The site considered here, on a Fic family protein from Gammaproteobacteria, posed a problem of mixed chemistry: flexible, positively charged lysines lay among small polar and hydrophobic side chains, largely on loops. A nanobody (VHH) was mutated against this surface, and each step was compared with the baseline, the best design up to that point. All structures were modeled, and every binding effect is a prediction drawn from them, not a measurement.

Target sequence: MCLKITKTNKGNFLSDHNGCSIIESQETLKQATPEANNYESAVLSYCMTPKNREQIQQHLGLKNREYFIKNILKPLIDASKLALTIPDKPTSPKQKFITVQTGQ

Starting nanobody: QVQLQESGGGLVQAGGSLRLSCAASGSISNLGYMGWYRQAPGKQRELVAVIIDESTYYADSVKGRFTISRDNAKNTVYLQMDSLRPEDTAVYYCNADPEDDPNVQYWGQGTQVTVSS

Here is the predicted structure of the unmutated complex.
């Protein structure tokens, strides 16, 4: 049985049994699990030149597209660690992603 | 097979301008992304600007000072560099990333830009 959900108020932990609920999410989902840290570091190193979504996903060895986009790619973009090279056409088939350098 | 040849580098005083050119030759079908990268001594190569169709992207450190443009009839990309600063000193490389094979990239040999204070 697996896990899931977040509850009416359960804070950060969401999984599942019966009645567990809400938000287990925070640390179970986006936290600094070893895998999440390894993926972020690998993406940011790989995208020092522009890469498309498929290239990045294949570089990580991940086969589940939805998992990759929702748990890895989108969070890096939302955190401004990865940028779109064609921001005015977000769904462009030519879109590639580049690692944002903070200038340090 | 595509060859990229840069030109326009040199020595310039801070506040000055340079225009880099990168001409592509060879079996040119659709070069897709073209852009400029730079590498200063002791640093990683970093993106300066990239152009694809009518879209451009600039590193934050050069926005407002550098302009990338492209002449498709000549298969040439340009980098106009204005308000140059000593920290812009680097070897500048042209890059092309063809649409039909995203695993292939072409790089020029690089042209040195040195900005003296």
């Amino acid at each position: 049985m697996c896990l899931k959900i977040t509850k009416t108020n359960k804070g950060n932990f969401l999984s599942d049994h019966n009645g567990c609920s809400i938000i287990e999410s925070q640390e179970t989902l986006k936290q600094a699990t070893p895998e999440a840290n390894n993926y972020e570091s690998a993406v940011l190193s790989y995208c020092m030149t522009p890469k498309n979504r498929e290239q990045i996903q294949q570089h990580l060895g991940l086969k589940n597209r939805e998992y990759f986009i929702k748990n890895i790619l989108k969070p890096l973009i939302d955190a401004s660690k990865l940028a779109l090279t064609i921001p005015d056409k977000p769904t462009s088939p030519k879109q590639k992603f580049i690692t944002v350098q903070t200038g340090q | 097979q595509v060859q990229l040849q840069e030109s326009g580098g040199g020595l310039v005083q801070a506040g000055g301008s340079l225009r880099l050119s990168c001409a592509a030759s060879g079996s040119i079908s659709n070069l897709g992304y073209m852009g400029w990268y730079r590498q200063a001594p002791g640093k990683q190569r970093e993106l300066v600007a990239v152009i694809i169709d009518e879209s451009t992207y600039y590193a934050d450190s050069v926005k407002g000072r550098f302009t990338i443009s492209r002449d498709n009839a000549k298969n040439t990309v340009y980098l106009q560099m204005d308000s140059l600063r000593p920290e812009d000193t680097a070897v500048y490389y042209c890059n092309a990333d063809p649409e039909d094979d995203p695993n292939v990239q072409y790089w020029g040999q690089g042209t040195q830009v040195t900005v003296s204070s």

Numbering is sequential along each chain and follows no antibody scheme. Residues belong to the nanobody unless assigned to the target.

The first step introduced T56N in CDR2, and the predicted outcome for binding was a decline. Thr56 had only grazed target Thr85, and the variant could not be placed reliably, so the contacts did not explain the loss. The starting design remained the baseline.

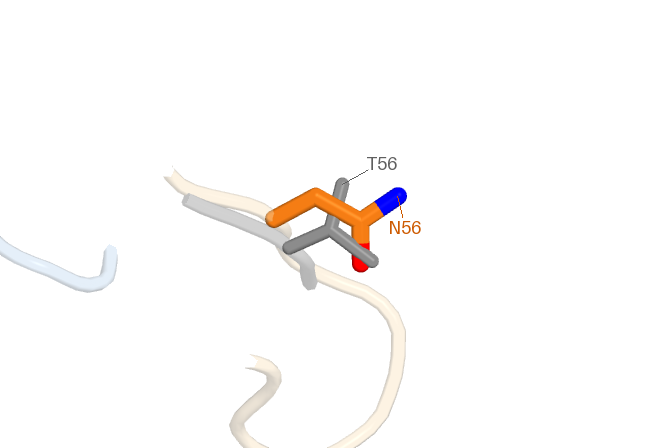
T56N, with no target residue near enough to draw; close-ups show the old side chain in gray, the new one in orange and target residues in blue. The close-ups each come from a single predicted structure, whose polar contacts are dashed; the text counts only contacts that most of the models share.

Taken on its own, Y33I in CDR1 appeared to disfavor modeled binding strongly. Tyr33 had packed against target Thr85 and Lys96 and hydrogen-bonded to target Thr85 and the backbone of target Lys94 and Lys96. Isoleucine has neither the ring nor the hydroxyl, which may be why no dependable pose emerged. The mutation was dropped.

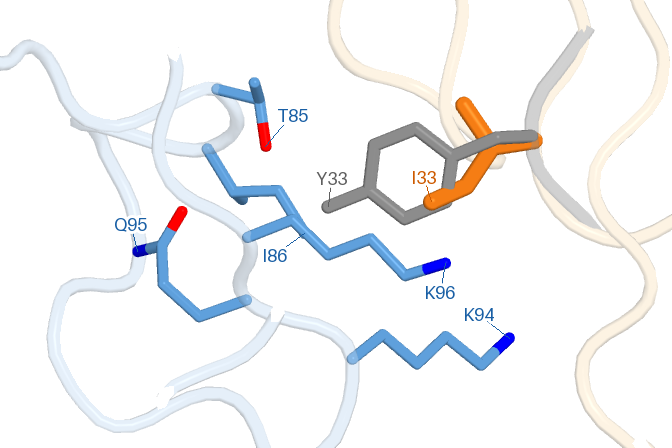
Y33I, laid onto the earlier pose, with target Thr85, Lys94 and Lys96.

Relative to the baseline, Y33P greatly reduced predicted binding and was also discarded. Its placement was uncertain. Proline may have distorted the CDR1 backbone, but the similar result with isoleucine suggested that losing the tyrosine was explanation enough.

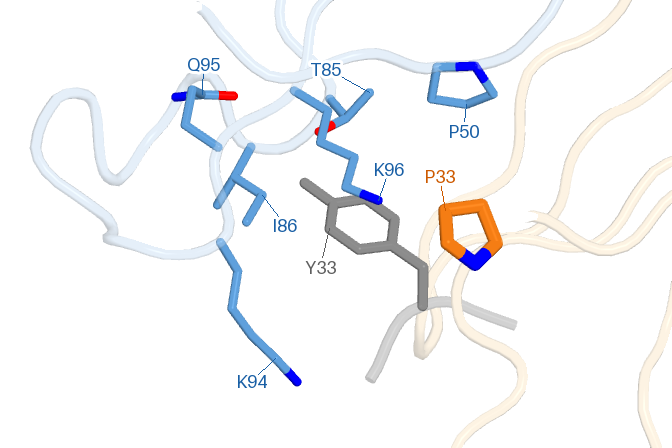
Y33P with target Pro50, Thr85, Lys94 and Lys96.

Model output for D53W with T56Q, both in CDR2, was severely impaired binding, and neither was kept. Asp53 had formed a salt bridge with target Lys94, while Thr56 lay at the fringe of the site. With no trustworthy pose, the effects of lost charge, added bulk and threonine replacement could not be separated.

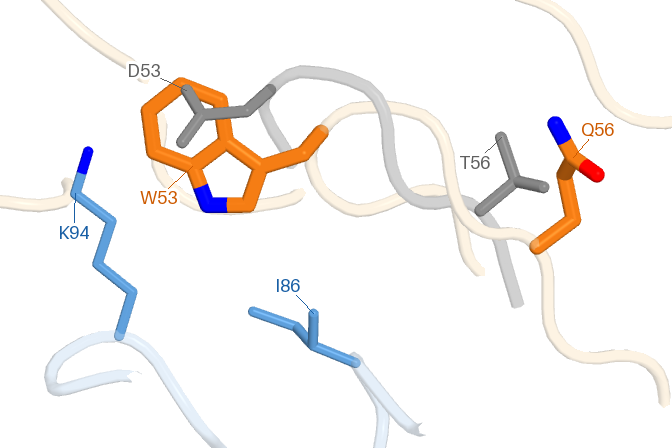
D53W and T56Q with target Ile86 and Lys94.

The next step combined D97Q and E99Y in CDR3. Predicted binding declined steeply, and the baseline stood. Asp97 had formed a salt bridge with target Lys96, and Glu99 with target Lys94. The variant had no well-defined pose, plausibly because neutral side chains could not replace this charge pairing, though neither mutation could be singled out.

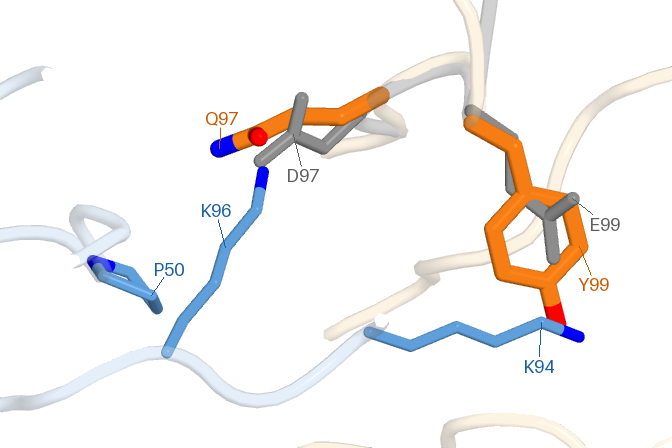
D97Q and E99Y, laid onto the earlier pose, with target Pro50, Lys94 and Lys96.

By itself, Y57I in CDR2 appeared to disfavor modeled binding and was set aside. Tyr57 had rested against target Ala83 and Ile98, both strand residues. The variant's position was unresolved, but a shorter, branched side chain probably covered this nonpolar patch less well than a flat ring.

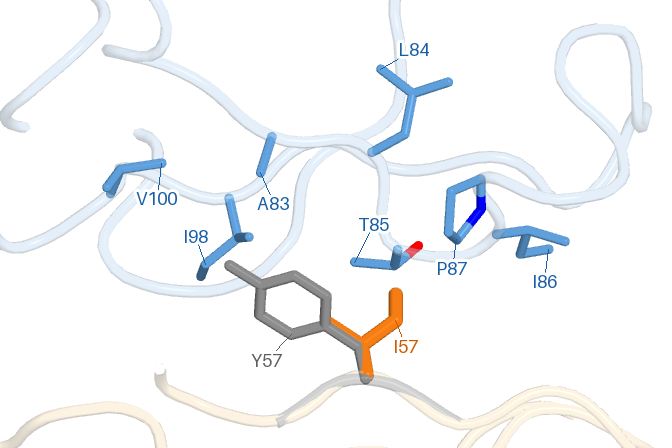
Y57I, laid onto the earlier pose, with target residues including Ala83 and Ile98.

Compared with the baseline, V50I in CDR2 with D97V in CDR3 sharply reduced predicted binding, and both were rejected. Val50 had only brushed target Thr85, whereas Asp97 had paired with target Lys96. Loss of that salt bridge was a plausible cause, but without a reliable pose, crowding by the larger Ile50 could not be excluded.

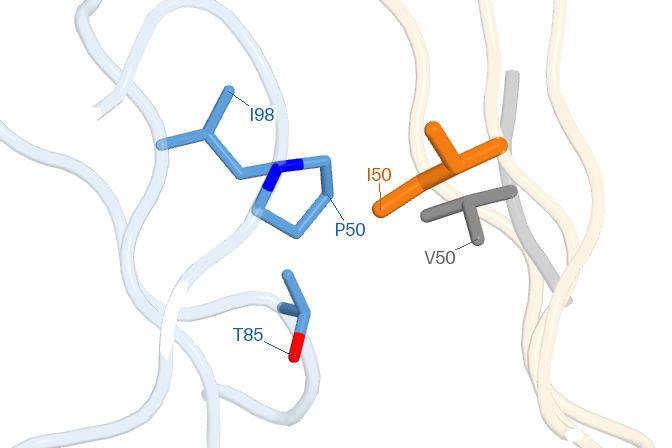
V50I with target Pro50, Thr85 and Ile98.

For D53L in CDR2, the model indicated improved binding, and this variant became the baseline. Leu53 gave up the salt bridge to target Lys94 but still packed against it, presumably suiting the hydrocarbon part of the lysine while Glu99 paired with its charge. Elsewhere, framework Tyr37 gained a hydrogen bond to the backbone of target Met48, Val50 gained packing against target Pro50, and Ile52 against target Thr85. Tyr33 lost its contacts with target Thr85 and its hydrogen bond to the backbone of target Lys94. The benefit may therefore have come partly from a wider resettling of the interface.

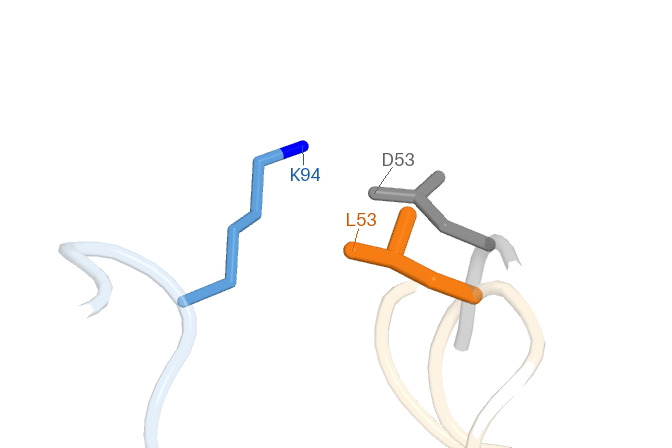
D53L with target Lys94.

D97N and N103G were then introduced together in CDR3. The outcome was a large decline in predicted binding, and neither was retained. Asp97 had maintained its salt bridge with target Lys96, and Asn103 had hydrogen-bonded to Gln55 on a target helix. Asparagine keeps the shape of aspartate without its charge, and glycine removes a side chain and can loosen a loop. Either could have left the variant without a settled pose.

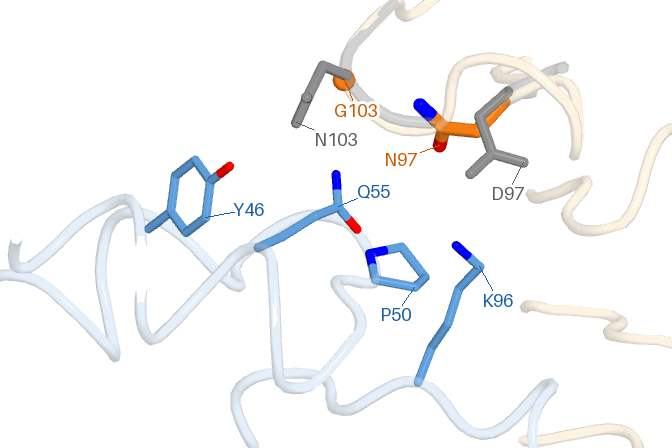
D97N and N103G, laid onto the earlier pose, with target Tyr46, Pro50, Gln55 and Lys96.

On its own, T56A appeared strongly unfavorable for modeled binding and was not adopted. The marginal contact of Thr56 with target Thr85 disappeared, and the nanobody shifted. Tyr33 moved its packing from target Lys96 to target Thr85 and Ile98, and Ile52 reached target Pro87, while Leu47 and Val50 lost their packing against target Ile98 and Pro50, respectively. Since asparagine had also fared worse here, the branched threonine may have supported the shape of CDR2.

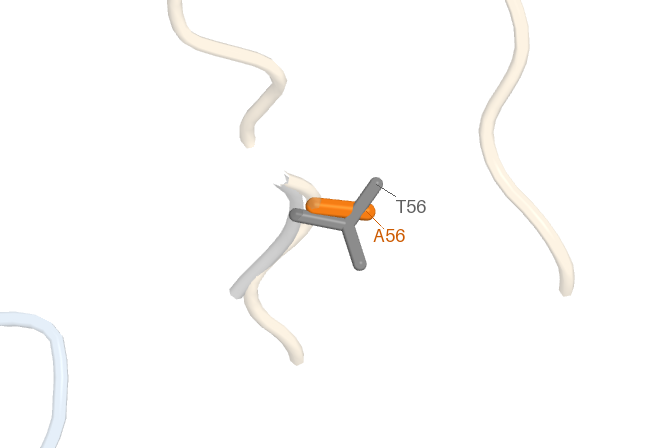
T56A, with the old binder laid onto the new pose and no target residue near enough to draw.

Relative to the baseline, S55G in CDR2 with P102R in CDR3 greatly reduced predicted binding, and the pair was dropped. Ser55 had lain against target Ile86, and Pro102 had met target Gln55 through packing and a backbone hydrogen bond. No credible pose was found. Both mutations could have made their loops more flexible, and arginine added positive charge near a lysine-bearing surface, but their separate effects were unknown.

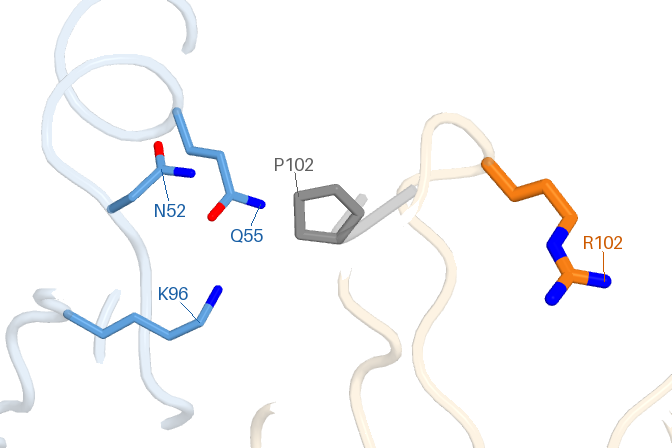
P102R, laid onto the earlier pose, with target Asn52, Gln55 and Lys96.

Model output for I52V in CDR2 with P98D in CDR3 was improved binding, and both were carried forward. In the baseline, Ile52 had packed against target Thr85 and Lys96, whereas the smaller Val52 sat against target Thr85 and Ile86. Neither Pro98 nor Asp98 made a persistent target contact. Valine may have fitted better, or aspartate may have altered the loop or complemented the target's lysines from a distance.

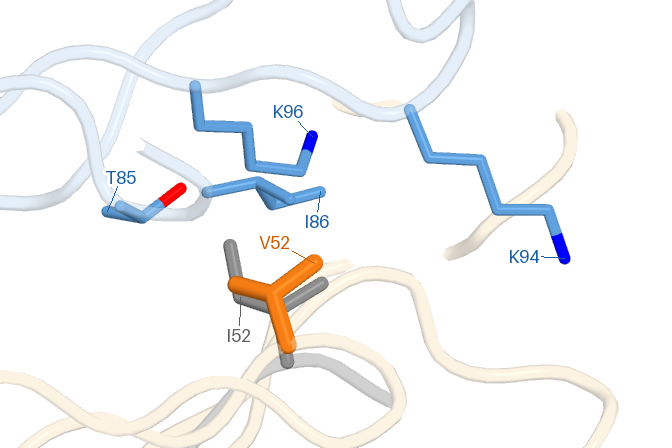
I52V with target Thr85, Ile86, Lys94 and Lys96.

The following step paired Y33T in CDR1 with Q105H in CDR3. Predicted binding fell steeply, and the baseline was unchanged. Tyr33 had by then been packing against target Pro50 and Lys96, and Gln105 had hydrogen-bonded to target Thr49. The variant could not be positioned with confidence. The result agreed with the earlier losses on replacing Tyr33, although the histidine may also have contributed.

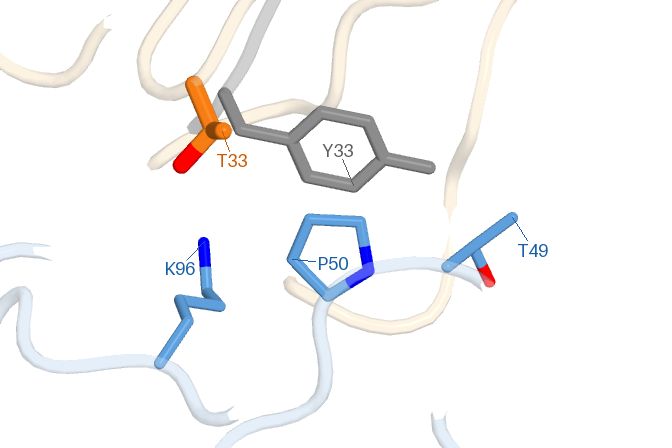
Y33T with target Thr49, Pro50 and Lys96.

Taken alone, S55L in CDR2 appeared to disfavor modeled binding strongly and was discarded. Ser55 had packed against target Ile86, seemingly a suitable neighbor for leucine, yet no reliable pose resulted. The space may have been too tight, or the serine hydroxyl may have helped organize the loop.

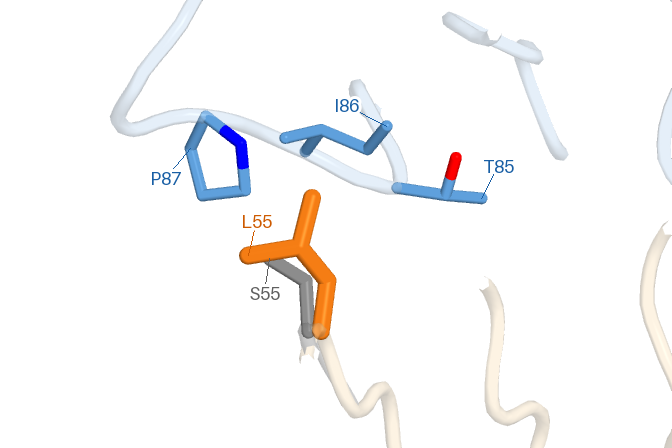
S55L, laid onto the earlier pose, with target Thr85, Ile86 and Pro87.

Compared with the baseline, V104Y in CDR3 improved predicted binding and was kept. Neither Val104 nor Tyr104 touched the target consistently, so the contacts did not explain the gain. The ring may have steadied the loop between Asn103 and Gln105, both of which hydrogen-bonded to the target.

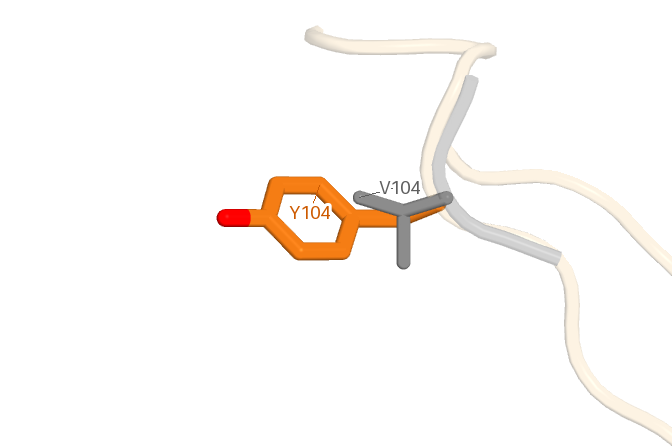
V104Y, with the old binder laid onto the new pose and no target residue near enough to draw.

For N95D at the base of CDR3, the model indicated severely impaired binding, and the mutation was rejected. Asn95 had made only glancing contact with target Thr49, and the variant's pose was indeterminate. Because the two side chains are nearly the same shape, the added charge or the loss of a hydrogen-bond donor was the likely cause.

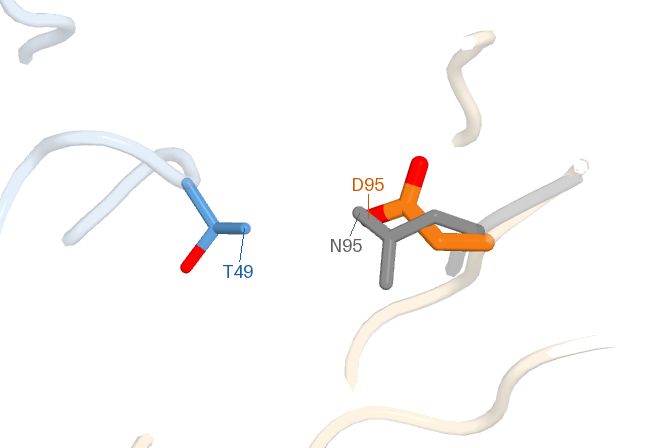
N95D, laid onto the earlier pose, with target Thr49.

The best design overall carried I52V, D53L, P98D and V104Y. Its predicted binding was far better than that of the starting nanobody, and its interface was modeled with confidence.

Final nanobody: QVQLQESGGGLVQAGGSLRLSCAASGSISNLGYMGWYRQAPGKQRELVAVIVLESTYYADSVKGRFTISRDNAKNTVYLQMDSLRPEDTAVYYCNADDEDDPNYQYWGQGTQVTVSS

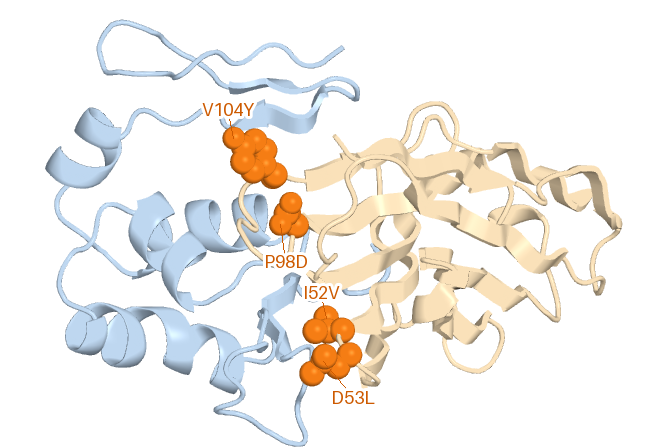
The whole final complex, with the target in pale blue, the nanobody in pale orange and side chains that differ from the start as orange spheres.

Overall, the predictions favored a binder that met the target's lysines with both charge and nonpolar surface. Acidic Asp97 and Glu99 paired with target Lys96 and Lys94, respectively, although they were only ever replaced in double mutants. Leu53 packed against target Lys94, and aromatic Tyr33 against target Pro50 and Lys96. In CDR2, the preferred design had an aromatic Tyr57 over target Ala83 and Ile98, compact Val52 and Ser55 beside target Ile86, and threonine at position 56. Pro102, Asn103 and Gln105 supplied hydrogen bonds to target Gln55 and Thr49, and tyrosine was favored at position 104 despite lacking a steady contact. Framework Tyr37, Leu47 and Trp107 covered target Met48, Thr49 and Ile98 but were never varied. The predictions argued against replacing Tyr33, Thr56 or Tyr57, placing a bulky hydrophobic residue at position 55, introducing an acid at position 95 and, less certainly, neutralizing Asp97 or Glu99.